The surface this binder covers runs along the helices of its target, rubrerythrin from Bacillota (the sequence may be one domain of it), and takes in a short loop between them. The binder is a minibinder of 77 residues. Every structure here, and every stated effect on binding, comes from a prediction model, not from a laboratory test.

Target sequence: MTVQKDLQKAVAAAESAKGTYATFEQSTDDQTSKQMFTQMAQDMDRHISQLNSRLEVVQQNQLNNQEG
Starting design: DDLRGIASFRAGMIDIVVNFIRDNADNPEVRKYKSGMVRVLLPVVSSLITLFSRLGEDRLADRMIDKRTALLEVLND

The two are predicted to dock like this:
Amino acid sequence: MTVQKDLQKAVAAAESAKGTYATFEQSTDDQTSKQMFTQMAQDMDRHISQLNSRLEVVQQNQLNNQEG
Amino acid sequence: DDLRGIASFRAGMIDIVVNFIRDNADNPEVRKYKSGMVRVLLPVVSSLITLFSRLGEDRLADRMIDKRTALLEVLND
């Protein structure tokens, strides 16, 4: 449970960061800043995918303990 | 493995933001967003420090601690 909770918090923080960078991109007219914010939001999506893949493994291991 | 990949990718993202702020310190728009850019990453990196420490991945946790320090330093610049 504790590792699962840590992973869930990491996913939530990454999703919040993605949303914030997407909002910043929409708010600025500076093209250099827009490019950086877009890159950060896209890279955050990849990070969320990596974290979710690990979370699925952890969740499967937790199910095994409940029948035993 | 996947934990090293997560740590390396996040370290690279933090380096991008820190370098961008430092390289563009004269840009008023970059200064306007500096606090927001940095502060949103603090919970991201702190959650990884906690995760890696719980998993016994002390080297990865230390790498994330170093990056959190870099974020805090650029925030105060």

The target offers three kinds of ground. One is small and smooth, lined by A10, A13, A14 and A17. One is greasy and flexible, built around M36, M40 and M44, with the aromatic rings of Y21, F24 and F37 nearby. The third is charged or polar: D6 at one end, R54 and H47 elsewhere, and T28 and D30 in the loop. The starting design meets these with two helices. Its helix 1 sends F9, M13, V17 and F20 toward the methionine side, while helix 2 lays V40, V44 and S47 along the alanines and ends with R54 paired to the target's D6. This is the first working design.

The first variant carries V40->R and R54->W, both on helix 2. Taken together, they may well bind the target far less tightly than the working design, which stays unchanged. V40 packs on the target's A17, T20 and Y21; R40 keeps those contacts and adds a hydrogen bond to T20. R54 packs on T2, V3 and D6 and forms a salt bridge with D6, whereas W54 reaches only M1 and V3. A likely reason is that tryptophan has no positive charge to offer D6, though the pair cannot be separated here.

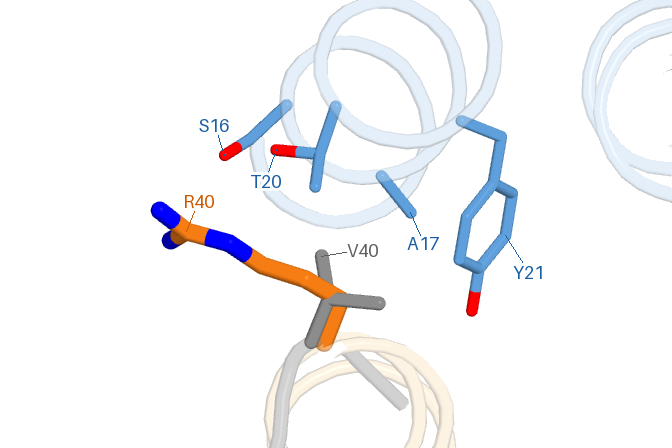
The mutation V40->R near the target's S16, A17, T20 and Y21, with the old side chain in gray, the new one in orange and the target's residues in blue. Throughout, dashed lines are the polar contacts of just the one model drawn; only those that persist from model to model count as bonds in the text.

Next come D2->Y and F20->Y, both on helix 1. Checked in silico, the pair looks like a binder downgrade, and neither mutation is kept. D2 forms a salt bridge with the target's R54; Y2 replaces it with a hydrogen bond. F20 packs on the target's T32, S33 and M36, and Y20 loses S33. The swap of a charged partner for a neutral one at R54 may contribute, but the share of each mutation is unknown.

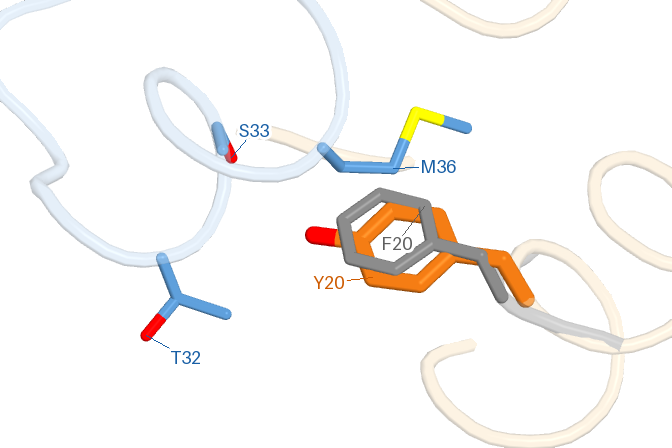
The mutation F20->Y near the target's T32, S33 and M36.

The next variant combines G5->H on helix 1 with M37->W on helix 2. Set against the working design, it is predicted to be a much weaker binder, so the design stands as before. Residue 5 sits at the margin, just touching the target's Q50 as either glycine or histidine. M37 packs on the target's Y21, M36 and F37; W37 gives up Y21 for F24, while the backbone hydrogen bond to Y21 survives. Nearby, E29 loses its packing on the loop and Y33 its packing on F24. Tryptophan's bulk may be crowding these neighbors, although G5->H comes along with it.

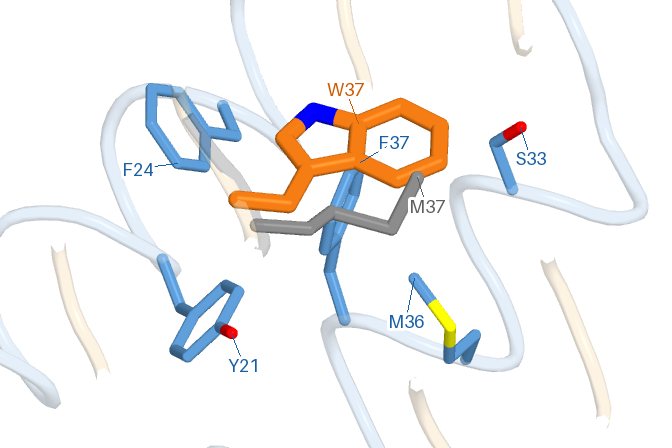
The mutation M37->W near the target's Y21, F24, S33, M36 and F37.

G5->V and E29->L follow, the second at the start of helix 2. The effect of the pair on target engagement is a predicted large reduction relative to the working design, and neither is carried forward. E29 makes a hydrogen bond to the target's T28 and packs on T28 and D30. L29 only grazes that loop, and V5 adds no more than a light touch on H47. Leucine cannot form the side-chain hydrogen bond, which plausibly hurts beside such a polar loop, but valine's share stays open.

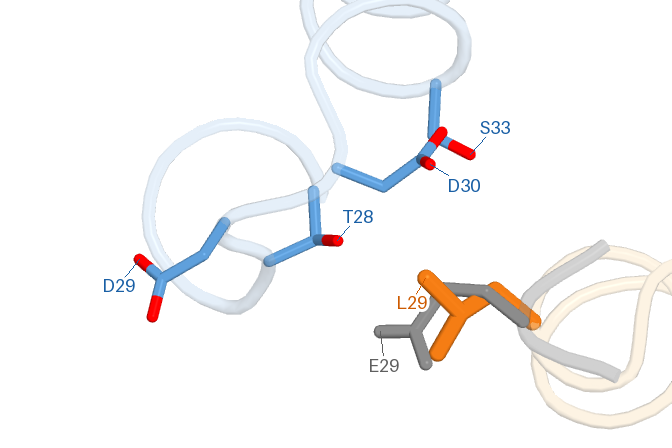
The mutation E29->L near the target's T28, D29, D30 and S33.

The next variant has F20->G on helix 1 and Y33->I on helix 2. Effect on affinity: strongly detrimental, by prediction, and the working design is retained. F20 covers the target's T32, S33 and M36, while Y33 packs on F24, S27, T28 and F37 and hydrogen-bonds to the backbone of S27. With both replaced, the model finds no reliable placement for either residue against the target. Two aromatic rings are gone at once, which probably strips this end of much of its hold; which loss matters more cannot be told.

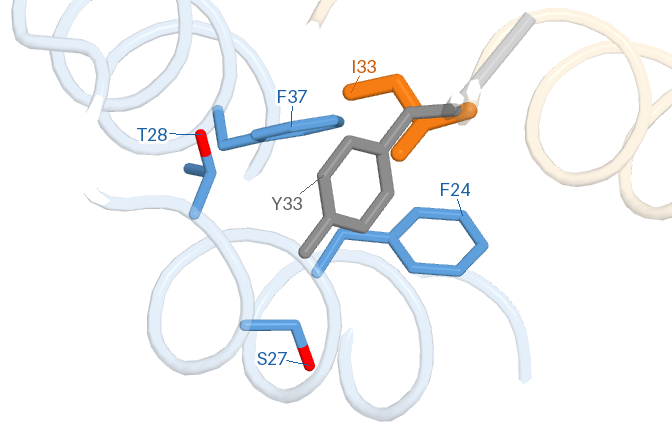
The mutation Y33->I near the target's F24, S27, T28 and F37.

R54->F, on helix 2, is tested by itself. Taken alone, it may well bind the target far less tightly than the working design, and R54 stays. F54 still packs on the target's T2 and V3, but its contact with D6 disappears, salt bridge included. The ring keeps the greasy contacts and lacks the charge, so the lost pairing with D6 is the likely cost.

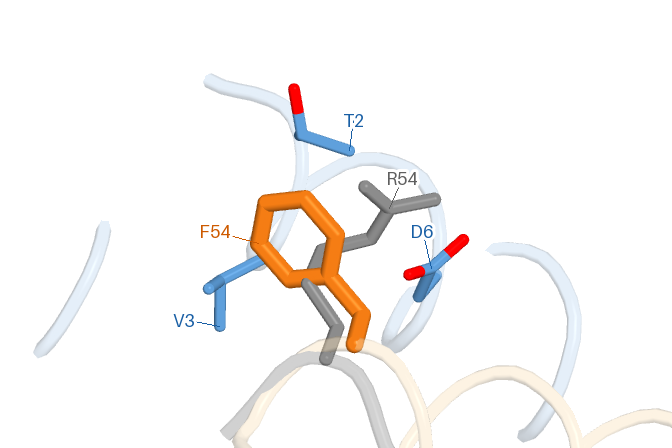
The mutation R54->F near the target's T2, V3 and D6.

V40->A, in the middle of helix 2, is another single mutation. Checked in silico, it looks like a wash, and the working design keeps its valine. A40 still packs on the target's A17 and T20 but no longer reaches Y21. Alanine is smaller yet still nonpolar, which may be enough on this smooth stretch.

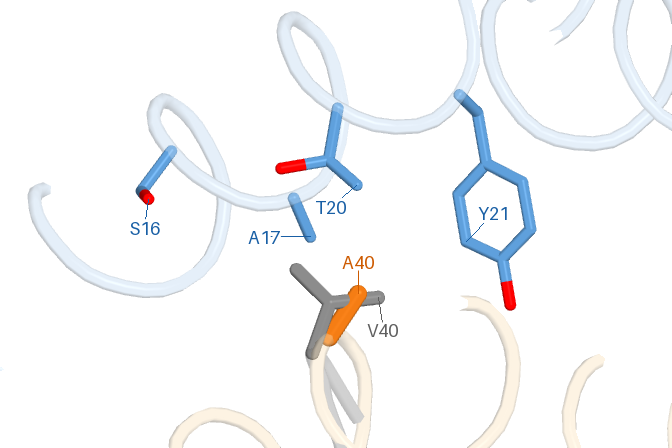
The mutation V40->A near the target's S16, A17, T20 and Y21.

L3->F sits near the start of helix 1. Set against the working design, this variant is predicted to be an equivalent binder, and L3 remains. Both side chains pack on the target's R54. The neighboring D2 loses its salt bridge with R54, with no predicted penalty; one large nonpolar group replacing another may explain the even result.

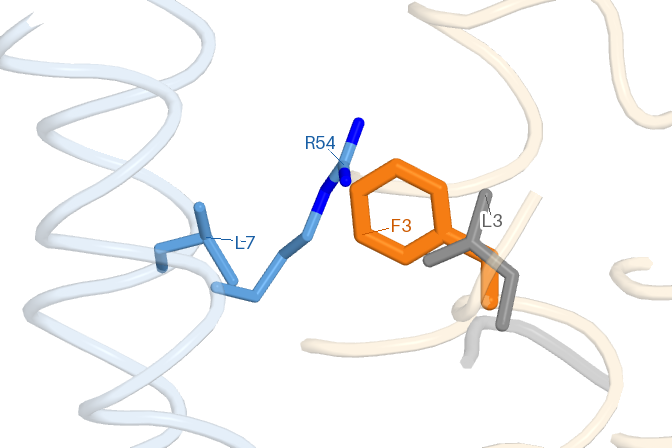
The mutation L3->F near the target's L7 and R54.

E29->P and L48->R change helix 2 at two distant points. The effect on target engagement is again a predicted large reduction relative to the working design, and both are dropped. P29 keeps its packing on the target's D30 but loses everything at T28, including the hydrogen bond. At position 48, leucine lightly touches the target's A10, H47 and L51, and R48 touches only H47. Proline's side chain cannot hydrogen-bond to the loop, which may be part of the cost, but the two mutations are not separable.

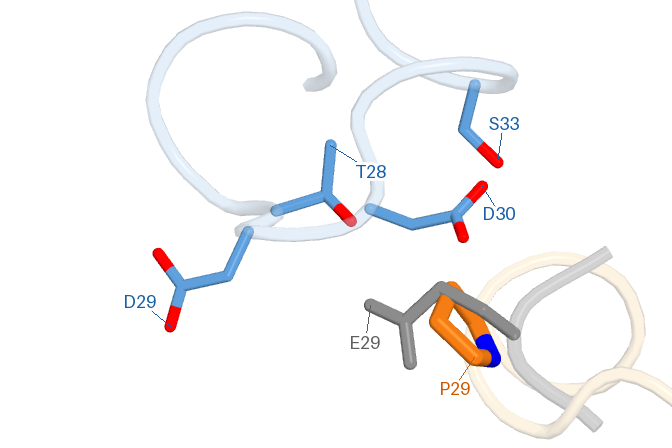
The mutation E29->P near the target's T28, D29, D30 and S33.

Y33->F, on helix 2, removes a single hydroxyl. Effect on affinity: none expected, and the working design keeps Y33. F33 packs on the same four target residues, F24, S27, T28 and F37, and loses only the hydrogen bond to the backbone of S27. The aromatic ring probably does most of the work at this position.

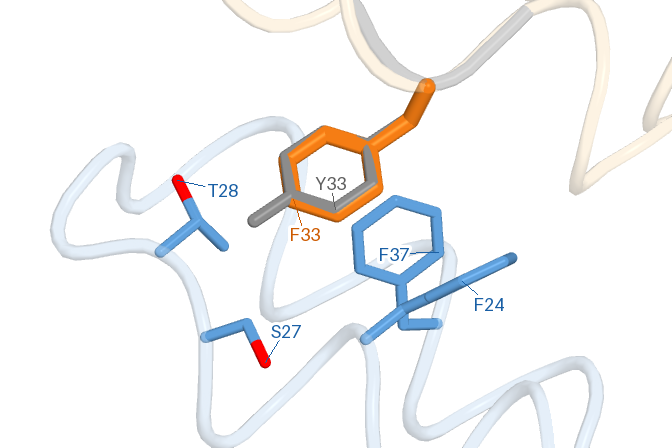
The mutation Y33->F near the target's F24, S27, T28 and F37.

S47->V places a greasier side chain on helix 2, facing the alanines. Taken alone, it may well bind the target as tightly as the working design, which keeps its serine. S47 packs on the target's A10; V47 also packs on D6 and K9. Meanwhile the binder's R54 loses its packing on D6, so the larger side chain's extra contact may be offset there.

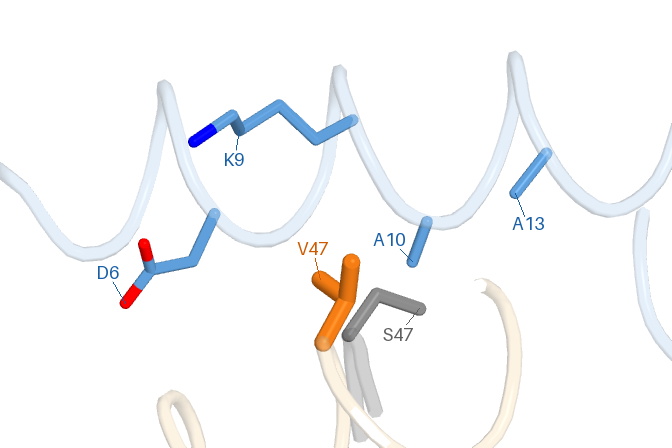
The mutation S47->V near the target's D6, K9, A10 and A13.

I16->M and V17->L are neighbors on helix 1, facing the target's methionines. Checked in silico, the pair looks like a binder upgrade, and both are carried forward into a new working design. I16 only skims the target's M36, Q39, M40 and D43, whereas M16 packs properly on M36 and Q39. V17 packs on M40, and L17 adds M36. Longer nonpolar side chains may simply fill this flexible patch better, though the gain belongs to the pair.

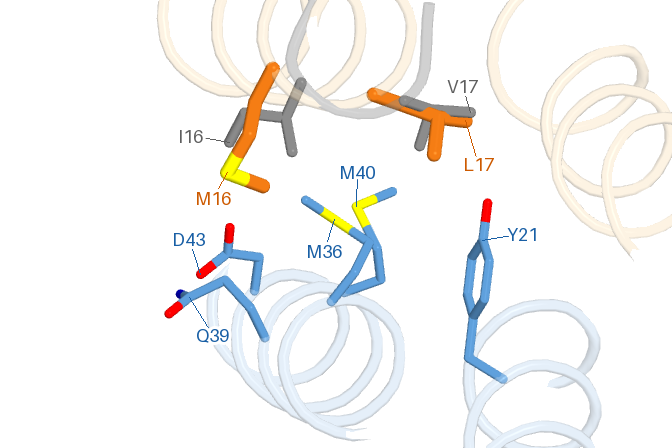
The mutations I16->M and V17->L near the target's Y21, M36, Q39, M40 and D43.

L48->Y, on helix 2, is made on that new design. Set against it, the variant is predicted to be a weaker binder, and L48 stays. L48 packs on the target's H47; Y48 leaves it for the target's A10 and L51, and the binder's I6 loses its own packing on L51. Tyrosine's larger, more polar side chain may fit poorly here.

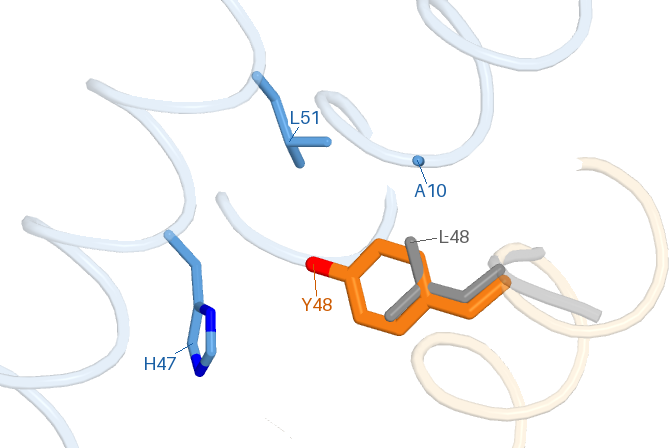
The mutation L48->Y near the target's A10, H47 and L51.

M13->L and F20->M both fall on helix 1. The effect of the pair on target engagement is a predicted reduction relative to the working design, and neither is kept. M13 packs on the target's D43 and M44, and L13 holds only D43. F20 packs on T32 and M36, and M20 holds only M36. M16 and L17 also lose part of their packing. The shorter leucine may reach less far, but the loss of the ring at position 20 is an equally open explanation.

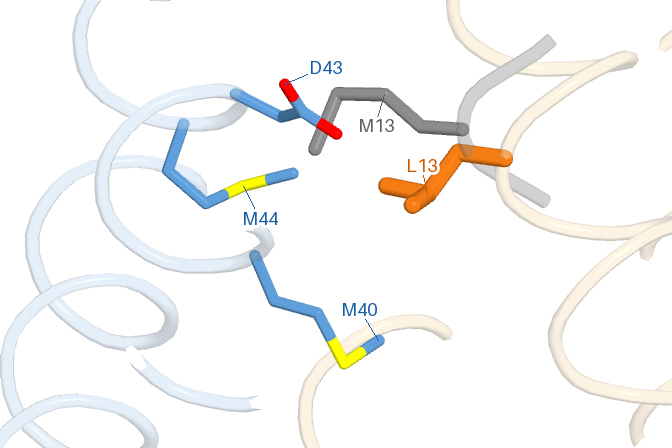
The mutation M13->L near the target's M40, D43 and M44.

F9->G, on helix 1, takes away a whole side chain. Effect on affinity: beneficial, by prediction, and G9 joins M16 and L17 in the working design. F9 packs on the target's D43, R46 and H47, while G9 makes no steady contact. Around it, R10 gains a hydrogen bond to the target's Q50 and V44 gains packing on M44, but I6 and R10 each lose a contact. These changes do not clearly explain the gain; relief of crowding by a bulky ring is only a possibility.

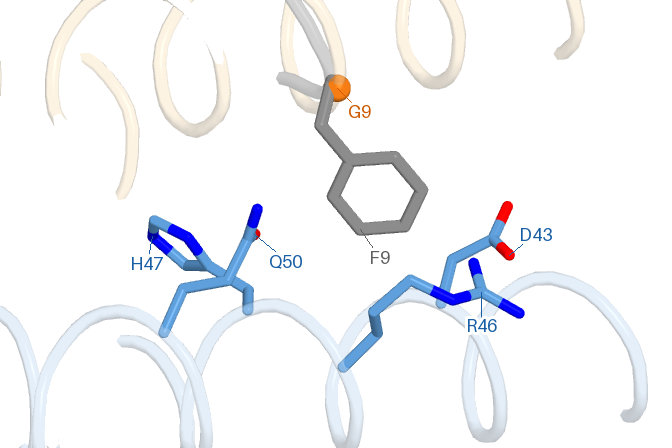
The mutation F9->G near the target's D43, R46, H47 and Q50.

V44->N, on helix 2, puts a polar side chain among the target's alanines. Taken alone, it may well bind the target less tightly than the working design, so V44 stays. V44 packs on the target's A13 and M44; N44 keeps A13, loses M44 and gains a hydrogen bond to H47. The new bond does not appear to repay the cost of a polar group on nonpolar ground.

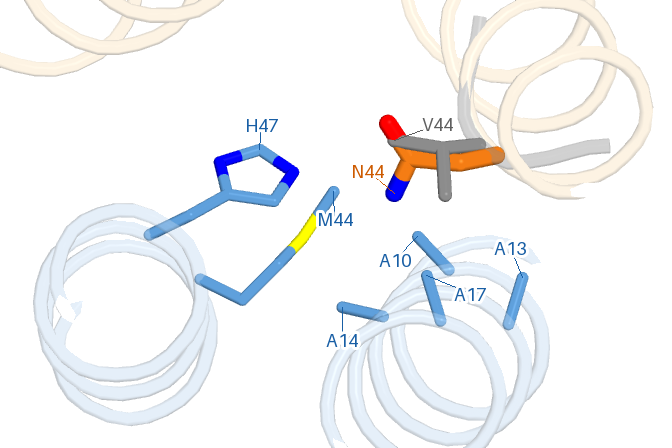
The mutation V44->N near the target's A10, A13, A14, A17, M44 and H47.

L17->I on helix 1 and E29->K on helix 2 are tried together. Checked in silico, the pair looks like a wash, and neither is adopted. I17 packs on the target's M36 and M40 just as L17 does. K29 gives up the hydrogen bond to T28 but forms a salt bridge with the target's D29 and still packs on D30. Lysine's positive charge suits this acidic loop, which may compensate for what glutamate supplies.

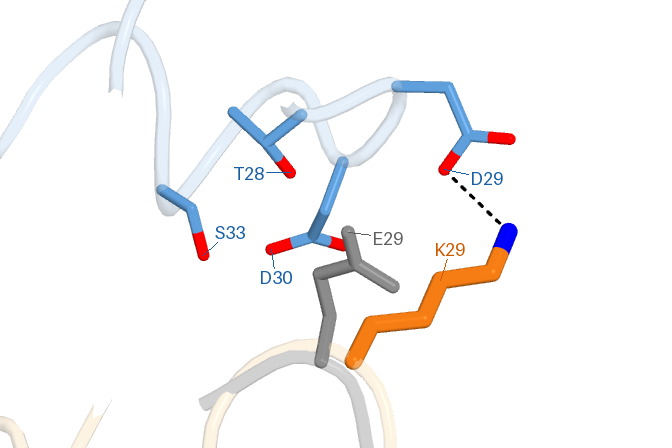
The mutation E29->K near the target's T28, D29, D30 and S33.

E29->D shortens the same side chain without changing its charge. Set against the working design, it is predicted to be an equivalent binder, and E29 remains. D29 hydrogen-bonds to the target's T28 and S33 and packs on D30, as E29 does, but its negative charge lies close to that of D30. The extra hydrogen bond and the like charges may roughly cancel.

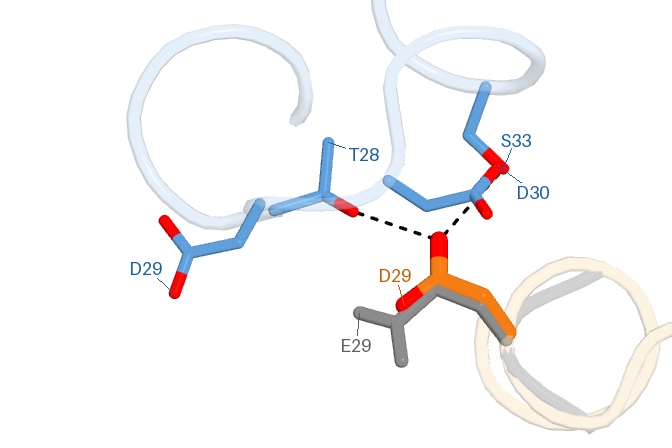
The mutation E29->D near the target's T28, D29, D30 and S33.

The best design overall is therefore the start plus F9->G, I16->M and V17->L, and it is predicted to bind far better than the start.

Final design: DDLRGIASGRAGMIDMLVNFIRDNADNPEVRKYKSGMVRVLLPVVSSLITLFSRLGEDRLADRMIDKRTALLEVLND

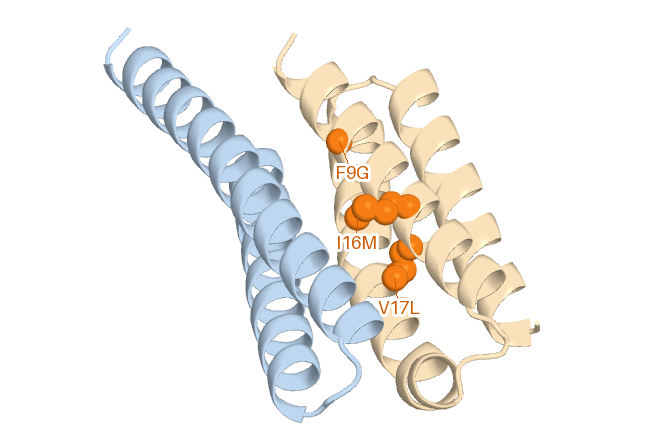
The whole final complex, with the target in pale blue, the binder in pale orange and the side chains that differ from the start, at positions 9, 16 and 17, as orange spheres.

What this target wants, as far as the predictions favor anything, is a binder matched to each kind of ground. Opposite D6, keep the arginine at position 54: phenylalanine alone is strongly disfavored there. Against the methionines, use long, flexible nonpolar side chains at 16 and 17, remembering that their benefit was seen as a pair. Keep M13 and F20 too, with less certainty, since they were only changed alongside other positions. At 33, an aromatic ring seems to be what counts, with or without its hydroxyl.

Along the alanines, stay nonpolar at 44, where asparagine costs binding. Position 40 accepts valine or alanine, and 47 accepts serine or valine. Leucine is favored over tyrosine at 48. At 29, facing the loop, glutamate and aspartate look equal, and lysine appears tolerable; leucine and proline appear only in poor pairs, so they are best avoided but not proven culprits. The same caution covers tryptophan at 37. Finally, do not fill space for its own sake: glycine at 9 is favored over a phenylalanine that touches more of the target.